Our starting design was an antibody Fv set against a largely helical surface of a bacterial HTH merR-type domain-containing protein. Its heavy-chain loops made most of the contacts, with help from the first light-chain loop. All structures and binding outcomes here were predicted by computer, and none was measured at the bench.

The target: MHVQNYTPGEILEKVGKGLNRDKLAYFVREGYLQPQKVQRGGQVYKYYLESDLWILDRAMMYMEKYQTRPRAAFERARQEFQQTELKLE

The starting design: VH: EVQLVESGGDLVKPGGSLKLSCAASGFFFSFYAMSWVRQTPDKRLEWVATISWWLSSTYYPDSVKGRFTISRDNAKNTLYLQMSSLKSEDSAMYYCARDSDDADGSLAYWGQGTLVTVSA VL: DIVMTQSPSSLTVTAGEKVTMSCTSSQSLYSDFHKKNALTWYQQKPGQPPKVLIYWASTRASGVPDRFTGSGSGTDFTLTISSVQAEDLAVYYCQNYADNKYTFGGGTKLELK

Predicted structure:
């Protein structure tokens, strides 16, 4: 099992689907995503895990296909991730 | 307080064009799918258009596809319906409607409507 | 495309009577994603826009009196008013939302004697 870290730019590029920096920042501000933060040279860098990518992609599908509000979409995506993670372990 | 106020209904001739507006207030407009639903003189309800909140994807029934365009301006909290190639069967009360808070498939809030009459 | 058929088209009843009206669909309205039937009932009083009474086939919207009961599943749904009151004079519509499309039934008009 490998761990993949993604920058905000890499998340935006990999997911696509109408996600932009403002929407991503909004999800982080509201606590729907919690990226890791690393401070270097007086700057704060954010990175995302593979699990964050999976959850985000799933939540975005719910928001578009079913018009689900962000909180409910991310909650459901996290629950599904936990079930999937248990099966893979 | 959720409020939806439609405007722009008028008497037009067949083949004409008309643009309807819906001013929204009392909620975060950009987080809700918005729809137009019309009620014909025989009281039948007919869905006309929807615009999604996340991607602003647009959806229409075959009866209006290619003639009507739904759009939104999230900065102005306003929904639009551009109608062209109007026919007598497009005569109806046009309602602006908002999706429910729980996305349960219902249209939870409706405006009072704006009347469109298409006649020669 | 889903077709929604309501019956009867109109009812005339006496206040206090129990009223039952039906809505049938050409396809199952069960949503596997939501684990519920995607069927909404609206009430429209004269001169007003429609108002949600019941969603998910059987869940009453906020402020809707207990006398309104939604039931059914799959393709067959029923709205029941246990004791009709004067303010219930309206047209009642069923509606489905699926695949980004809304479909309405033709309505049932409720009148009082």

Binder residues carry H: or L: for the heavy or light chain, target residues have no prefix, and numbering runs sequentially along each chain. At the outset, H:Trp53 and H:Trp54 of CDR-H2 lay against the patch around Met63, while H:Ser52, H:Ser57 and H:Tyr59 hydrogen-bonded to Glu64. CDR-H1 and CDR-H3 converged on Arg69, and L:Phe33 rested on Tyr62, Tyr66 and Arg76. Each round tried one replacement on the best design so far, the incumbent.

With H:Trp54Ile, in the first round, the binder was predicted to bind the target far more tightly. Tryptophan had spread across Leu19, Lys23, Phe27, Met60, Met63 and Glu64, whereas isoleucine sat against Gly18, Lys23, Met60 and Met63. Some contacts with Gln67 and Pro70 went, but H:Phe28 reached Arg29, H:Phe31 reached Asp22 and H:Trp53 reached Lys23. A smaller hydrophobic side chain may have let the loops settle better. The replacement was kept.

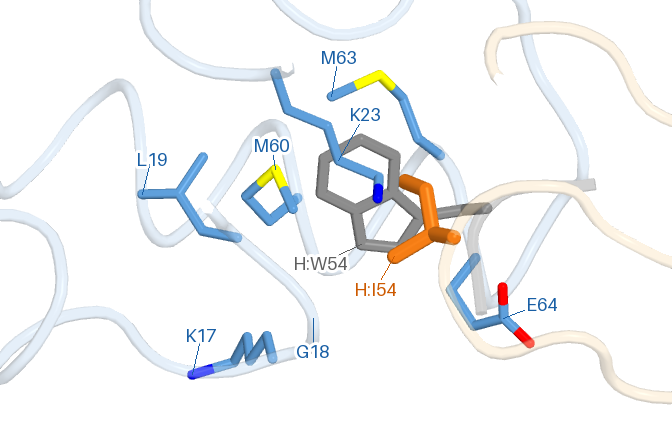
H:Trp54Ile near Lys23, Met60 and Met63, with the old side chain gray, the new one orange and target residues blue. The close-ups each come from a single predicted structure, whose polar contacts are dashed; the discussion ignores those that don't recur across predictions.

In round two, the H:Ile54Phe variant's predicted affinity sank far below the incumbent's. Phenylalanine touched Lys23, Met60 and Glu64 but left Gly18 and Met63, and the recently gained contacts with Arg29 and Asp22 disappeared. Like tryptophan, the ring seemed an awkward shape for this spot.

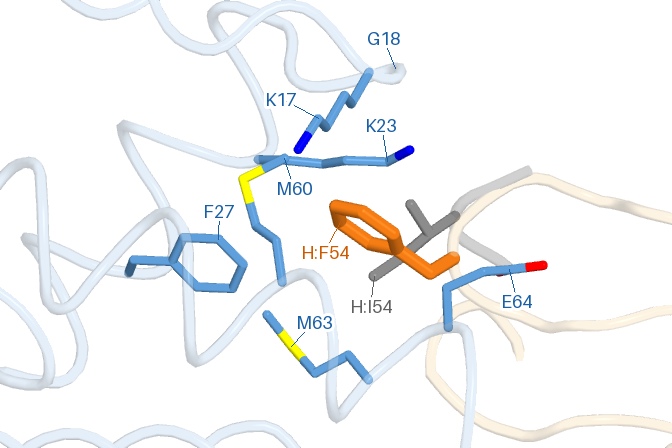
H:Ile54Phe among Lys23, Phe27, Met60, Met63 and Glu64.

With H:Leu55Ile in place in round three, the modelled binder engaged the target worse than the incumbent did. Leucine had leaned on Glu64 and made a backbone hydrogen bond to it. Isoleucine touched Lys17, Gly18 and Glu64 without that bond, and CDR-H1 again let go of Arg29 and Asp22. Branching closer to the backbone may have shifted the loop.

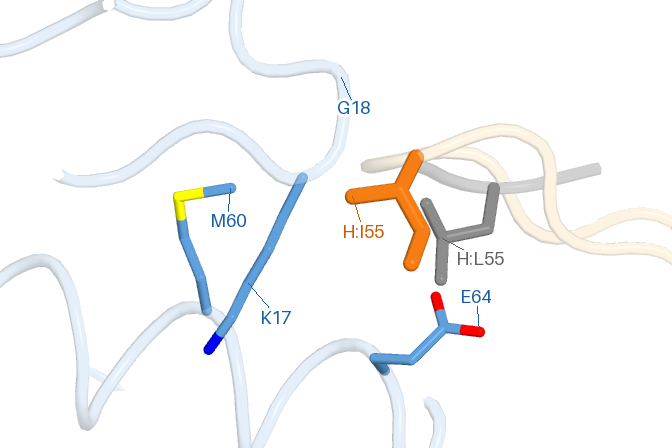
H:Leu55Ile beside Lys17, Gly18, Met60 and Glu64.

The prediction for round four was that H:Ile54Asn made the design bind far worse. Where isoleucine had nestled against Met60 and Met63, the variant had no reliable placement on the target. A polar amide was plausibly a poor partner for those greasy side chains.

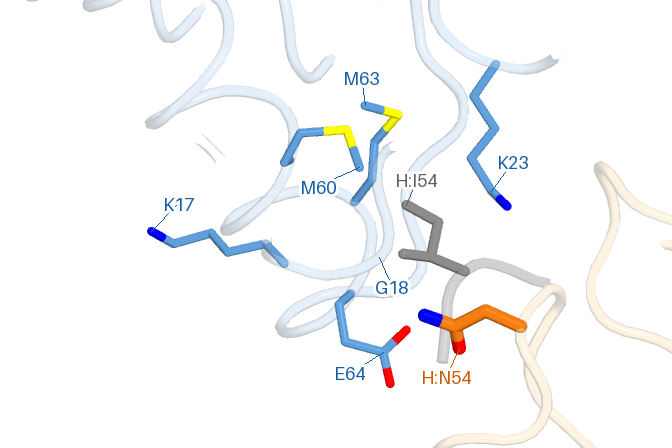
H:Ile54Asn, laid onto the earlier design's pose, near Lys23, Met60 and Met63.

Carrying H:Leu55Lys in round five, the binder formed a computed interaction far weaker than the incumbent's. Leucine had lain against Glu64, so one might have expected lysine to form a salt bridge there. The complex was too uncertain, however, to show what the lysine did.

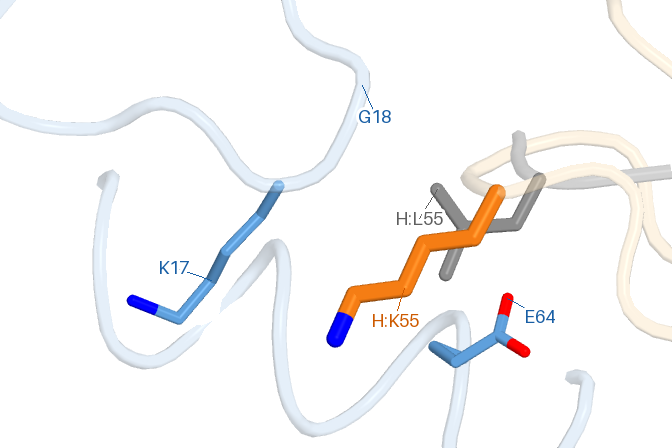
H:Leu55Lys with Lys17, Gly18 and Glu64.

With H:Tyr32Ala, in round six, the modelled binder appeared to hold the target less tightly. This CDR-H1 tyrosine had lain against Arg69, which alanine only grazed. The backbone hydrogen bond from H:Phe31 to Arg69 also went, as did the contact of L:Tyr97 with Gln67. Aromatic rings pair well with arginine, and this one probably helped to position it.

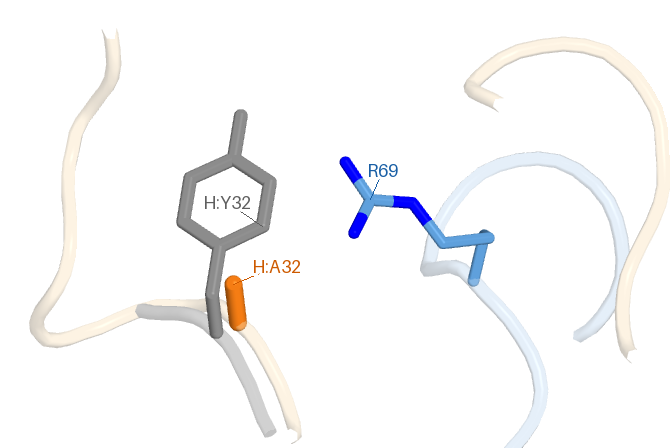
H:Tyr32Ala next to Arg69.

In round seven, the L:Phe33Leu variant's computed affinity fell far below the incumbent's. The phenylalanine had contacted Tyr62, Tyr66, Thr68 and Arg76, and with leucine no dependable arrangement emerged. Hydrophobicity alone seemed insufficient at a site whose tyrosines and arginine would suit a flat ring.

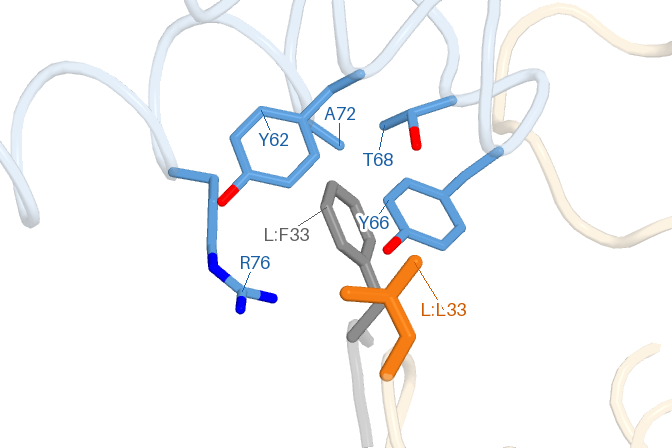
L:Phe33Leu among Tyr62, Tyr66, Thr68, Ala72 and Arg76.

With H:Ile54Thr in place in round eight, the target was predicted to be engaged far worse than by the incumbent. The variant could not be placed with confidence, leaving no new contacts to read. Threonine branches like isoleucine but is smaller and more polar, so it presumably offered Met60 and Met63 too little nonpolar surface.

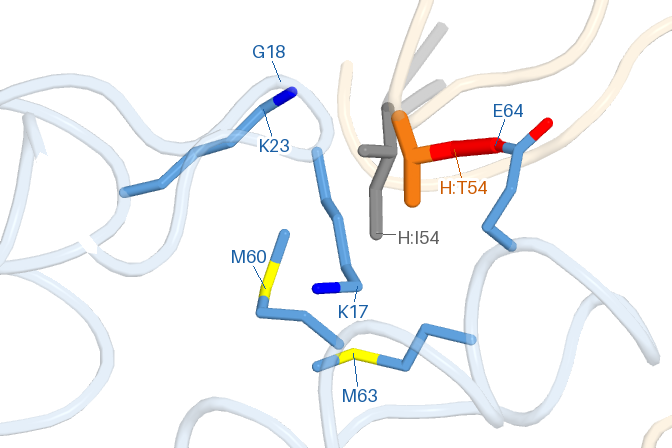
H:Ile54Thr near Lys23, Met60, Met63 and Glu64.

For round nine, the computed verdict was that H:Ile54Tyr made the design bind far worse. Isoleucine's fit against Lys23 and the methionines gave way to an unsettled complex. The result agreed with the earlier signs that an aromatic ring was too bulky here.

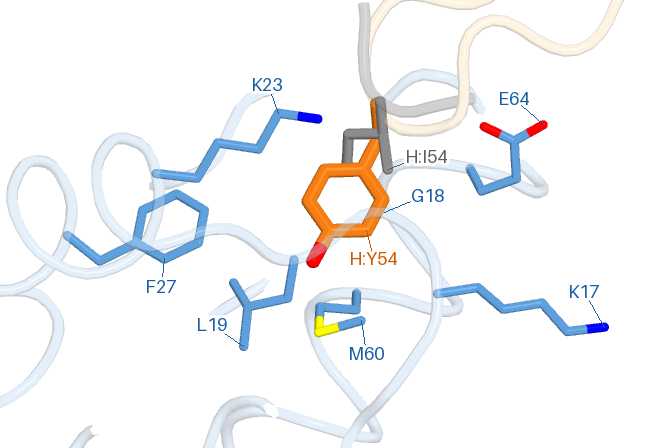
H:Ile54Tyr with Leu19, Lys23, Phe27, Met60 and Glu64.

Carrying H:Ser100Thr in round ten, the binder formed a predicted interaction that roughly matched the incumbent's. Both side chains only brushed Arg69 from CDR-H3, so the added methyl group apparently had little to do. Serine stayed.

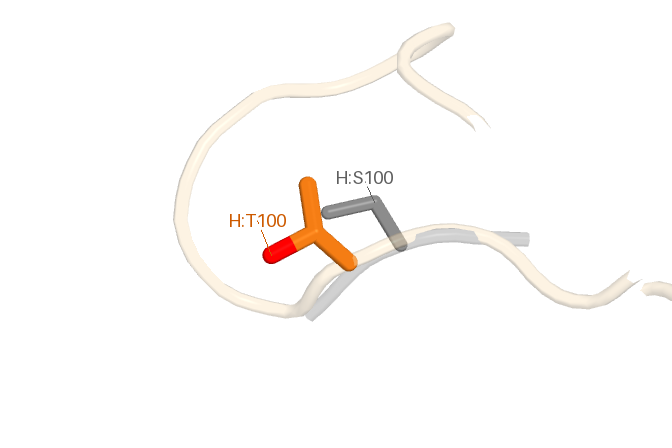
H:Ser100Thr, with no target residue close enough to draw.

With H:Phe28Asp, in round eleven, the binder was predicted to bind more tightly. This CDR-H1 phenylalanine had rested against Arg29, and aspartate formed a salt bridge with it, likely a better use of that positive charge. Meanwhile H:Ile54 exchanged Gly18 for Glu64, and H:Leu55 reached Lys17. The new incumbent carried H:Asp28 alongside H:Ile54.

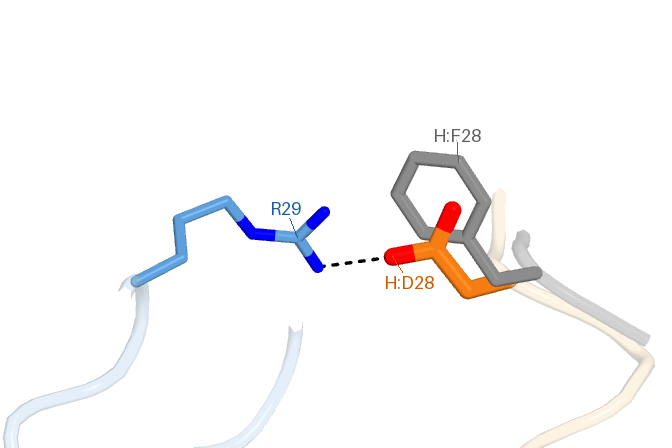
H:Phe28Asp beside Arg29.

Round twelve tried H:Ile54Thr on this new background, and the variant's expected affinity dropped below the incumbent's. This time the contacts could be read. Threonine kept Met60 and hydrogen-bonded to Glu64 but lost Lys23 and Met63, while H:Leu55 lost its backbone bond to Glu64. The new polar contact apparently did not repay the lost packing.

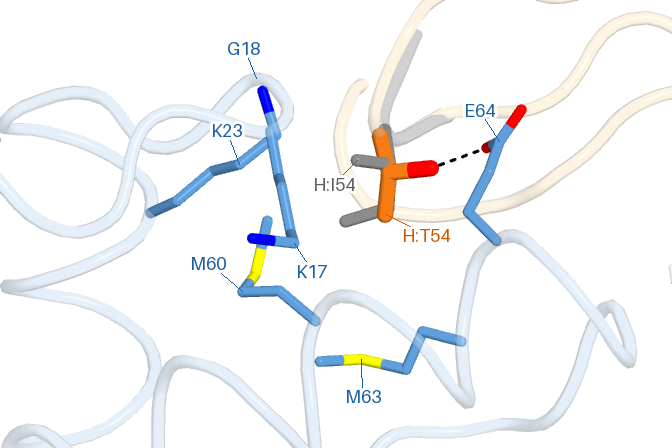
H:Ile54Thr among Lys23, Met60, Met63 and Glu64.

With H:Ala108Asp in place in round thirteen, modelled engagement of the target was far worse than the incumbent's. Neither residue made a lasting target contact from this CDR-H3 position, and only the touch of H:Leu55 on Lys17 was lost. The contacts did not explain so large a fall, though the charge may have disturbed the antibody's own structure.

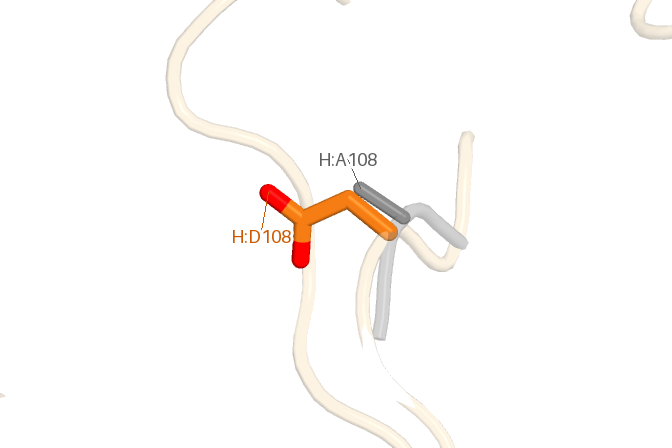
H:Ala108Asp, with no target residue near enough to be shown.

In round fourteen, H:Leu55Lys, now tried alongside H:Asp28, was predicted to make the design bind far worse. Lysine still lay against Lys17 and Glu64, but it lost the backbone hydrogen bond and formed no salt bridge. Repulsion from Lys17 may have contributed.

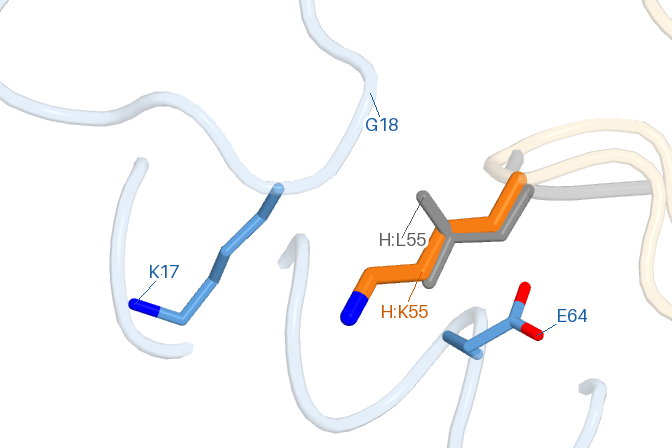
H:Leu55Lys near Lys17, Gly18 and Glu64.

Carrying H:Gly105Tyr in round fifteen, the binder formed a computed interaction far stronger than the incumbent's. Glycine had made no persistent contact from CDR-H3, whereas tyrosine hydrogen-bonded to the backbone of Tyr66. L:Phe33 also gained Ala72, although H:Leu55 lost Lys17 and its backbone bond to Glu64. The long side chain probably supplied an anchor beyond glycine's reach, and it joined the incumbent.

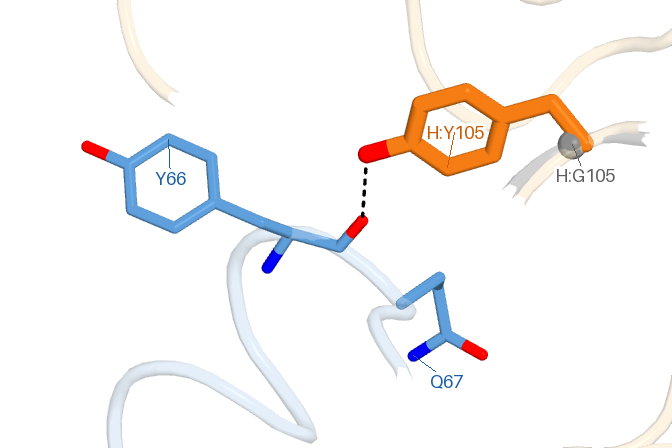
H:Gly105Tyr beside Tyr66 and Gln67.

With H:Tyr59Thr, in round sixteen, the modelled binder appeared to bind about as tightly as before. By then this CDR-H2 tyrosine only skimmed Glu64 and Gln67, and threonine held no regular contact. There seemed to be little to lose, and tyrosine stayed.

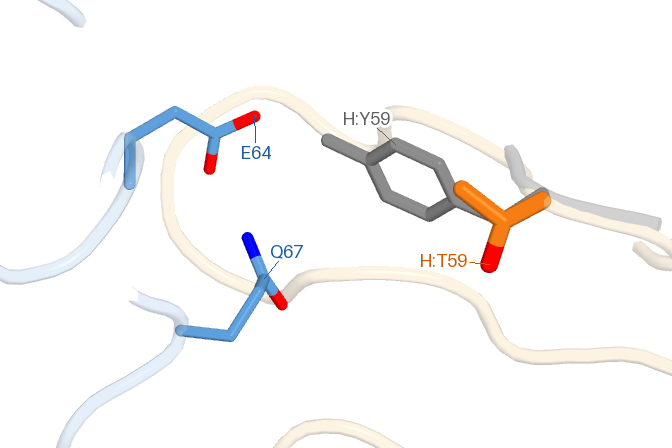
H:Tyr59Thr with Glu64 and Gln67.

In round seventeen, the H:Phe31Ser variant's predicted affinity sank far below the incumbent's. Serine preserved the backbone hydrogen bond to Arg69 but gave up the ring's packing against Asp22, Lys23 and Tyr26. H:Asp104 also lost contacts with Thr68 and Arg69. New hydrogen bonds from CDR-H2 to Lys23 and Glu64 apparently could not compensate.

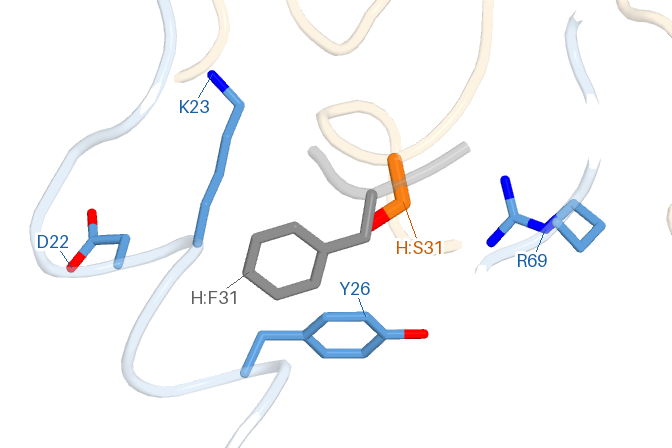
H:Phe31Ser among Asp22, Lys23, Tyr26 and Arg69.

With H:Asp104Ile in place in round eighteen, the target was predicted to be engaged about as well as by the incumbent. This CDR-H3 aspartate had hydrogen-bonded to Thr68 and the backbone of Arg69, while isoleucine simply leaned on Arg69. L:Phe33 lost Thr68 and Ala72, but H:Asp101 gained a salt bridge to Arg69 and L:His34 a hydrogen bond to Thr68, perhaps balancing the losses. Aspartate stayed.

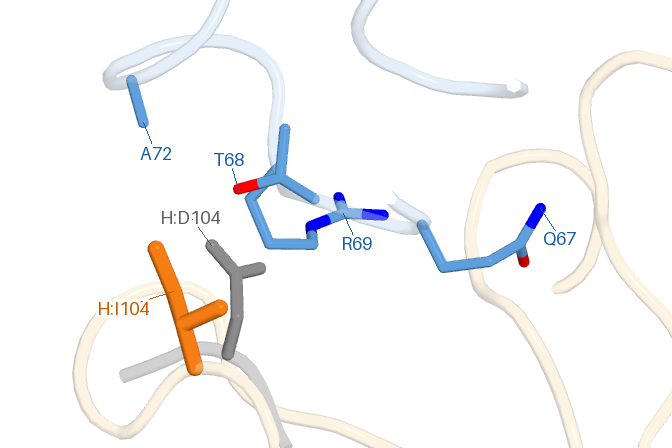
H:Asp104Ile near Gln67, Thr68, Arg69 and Ala72.

The best design overall carried H:Trp54Ile, H:Phe28Asp and H:Gly105Tyr. It was predicted to bind far better than the start, with a confidently modelled interface.

The final design: VH: EVQLVESGGDLVKPGGSLKLSCAASGFDFSFYAMSWVRQTPDKRLEWVATISWILSSTYYPDSVKGRFTISRDNAKNTLYLQMSSLKSEDSAMYYCARDSDDADYSLAYWGQGTLVTVSA VL: DIVMTQSPSSLTVTAGEKVTMSCTSSQSLYSDFHKKNALTWYQQKPGQPPKVLIYWASTRASGVPDRFTGSGSGTDFTLTISSVQAEDLAVYYCQNYADNKYTFGGGTKLELK

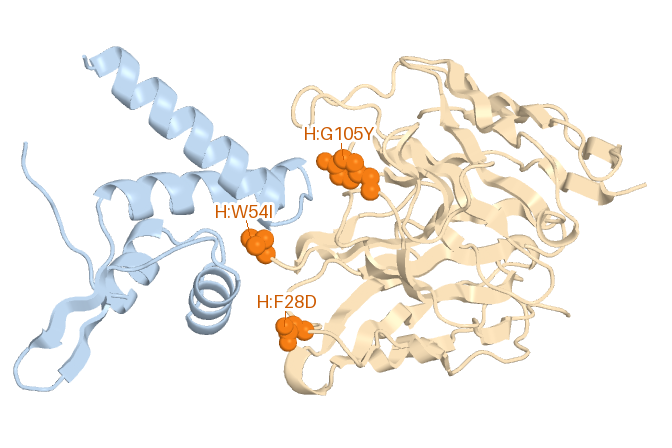
The whole final complex, with the target pale blue, the binder pale orange and side chains that differ from the start as orange spheres.

So what did this target want from a binder? The predictions favored a compact hydrophobic side chain against Lys23, Met60 and Met63, where H:Ile54 beat every aromatic and polar alternative tried. They favored an acid, H:Asp28, opposite Arg29, and a long hydrogen-bonding side chain, H:Tyr105, reaching the backbone of Tyr66. They also favored rings at H:Phe31 against Tyr26 and its neighbours, at H:Tyr32 against Arg69, and at L:Phe33 against Tyr62, Tyr66 and Arg76. The packing of H:Trp53 and the bonds from H:Ser52 and H:Ser57 to Glu64 supported the final interface, though those positions were never varied.

H:Tyr59, H:Ser100 and H:Asp104 each tolerated the one replacement tried. The predictions argued against removing the three favored rings, exchanging H:Leu55 for isoleucine or lysine, or putting an acid in place of H:Ala108, even though that residue had no steady contact with the target.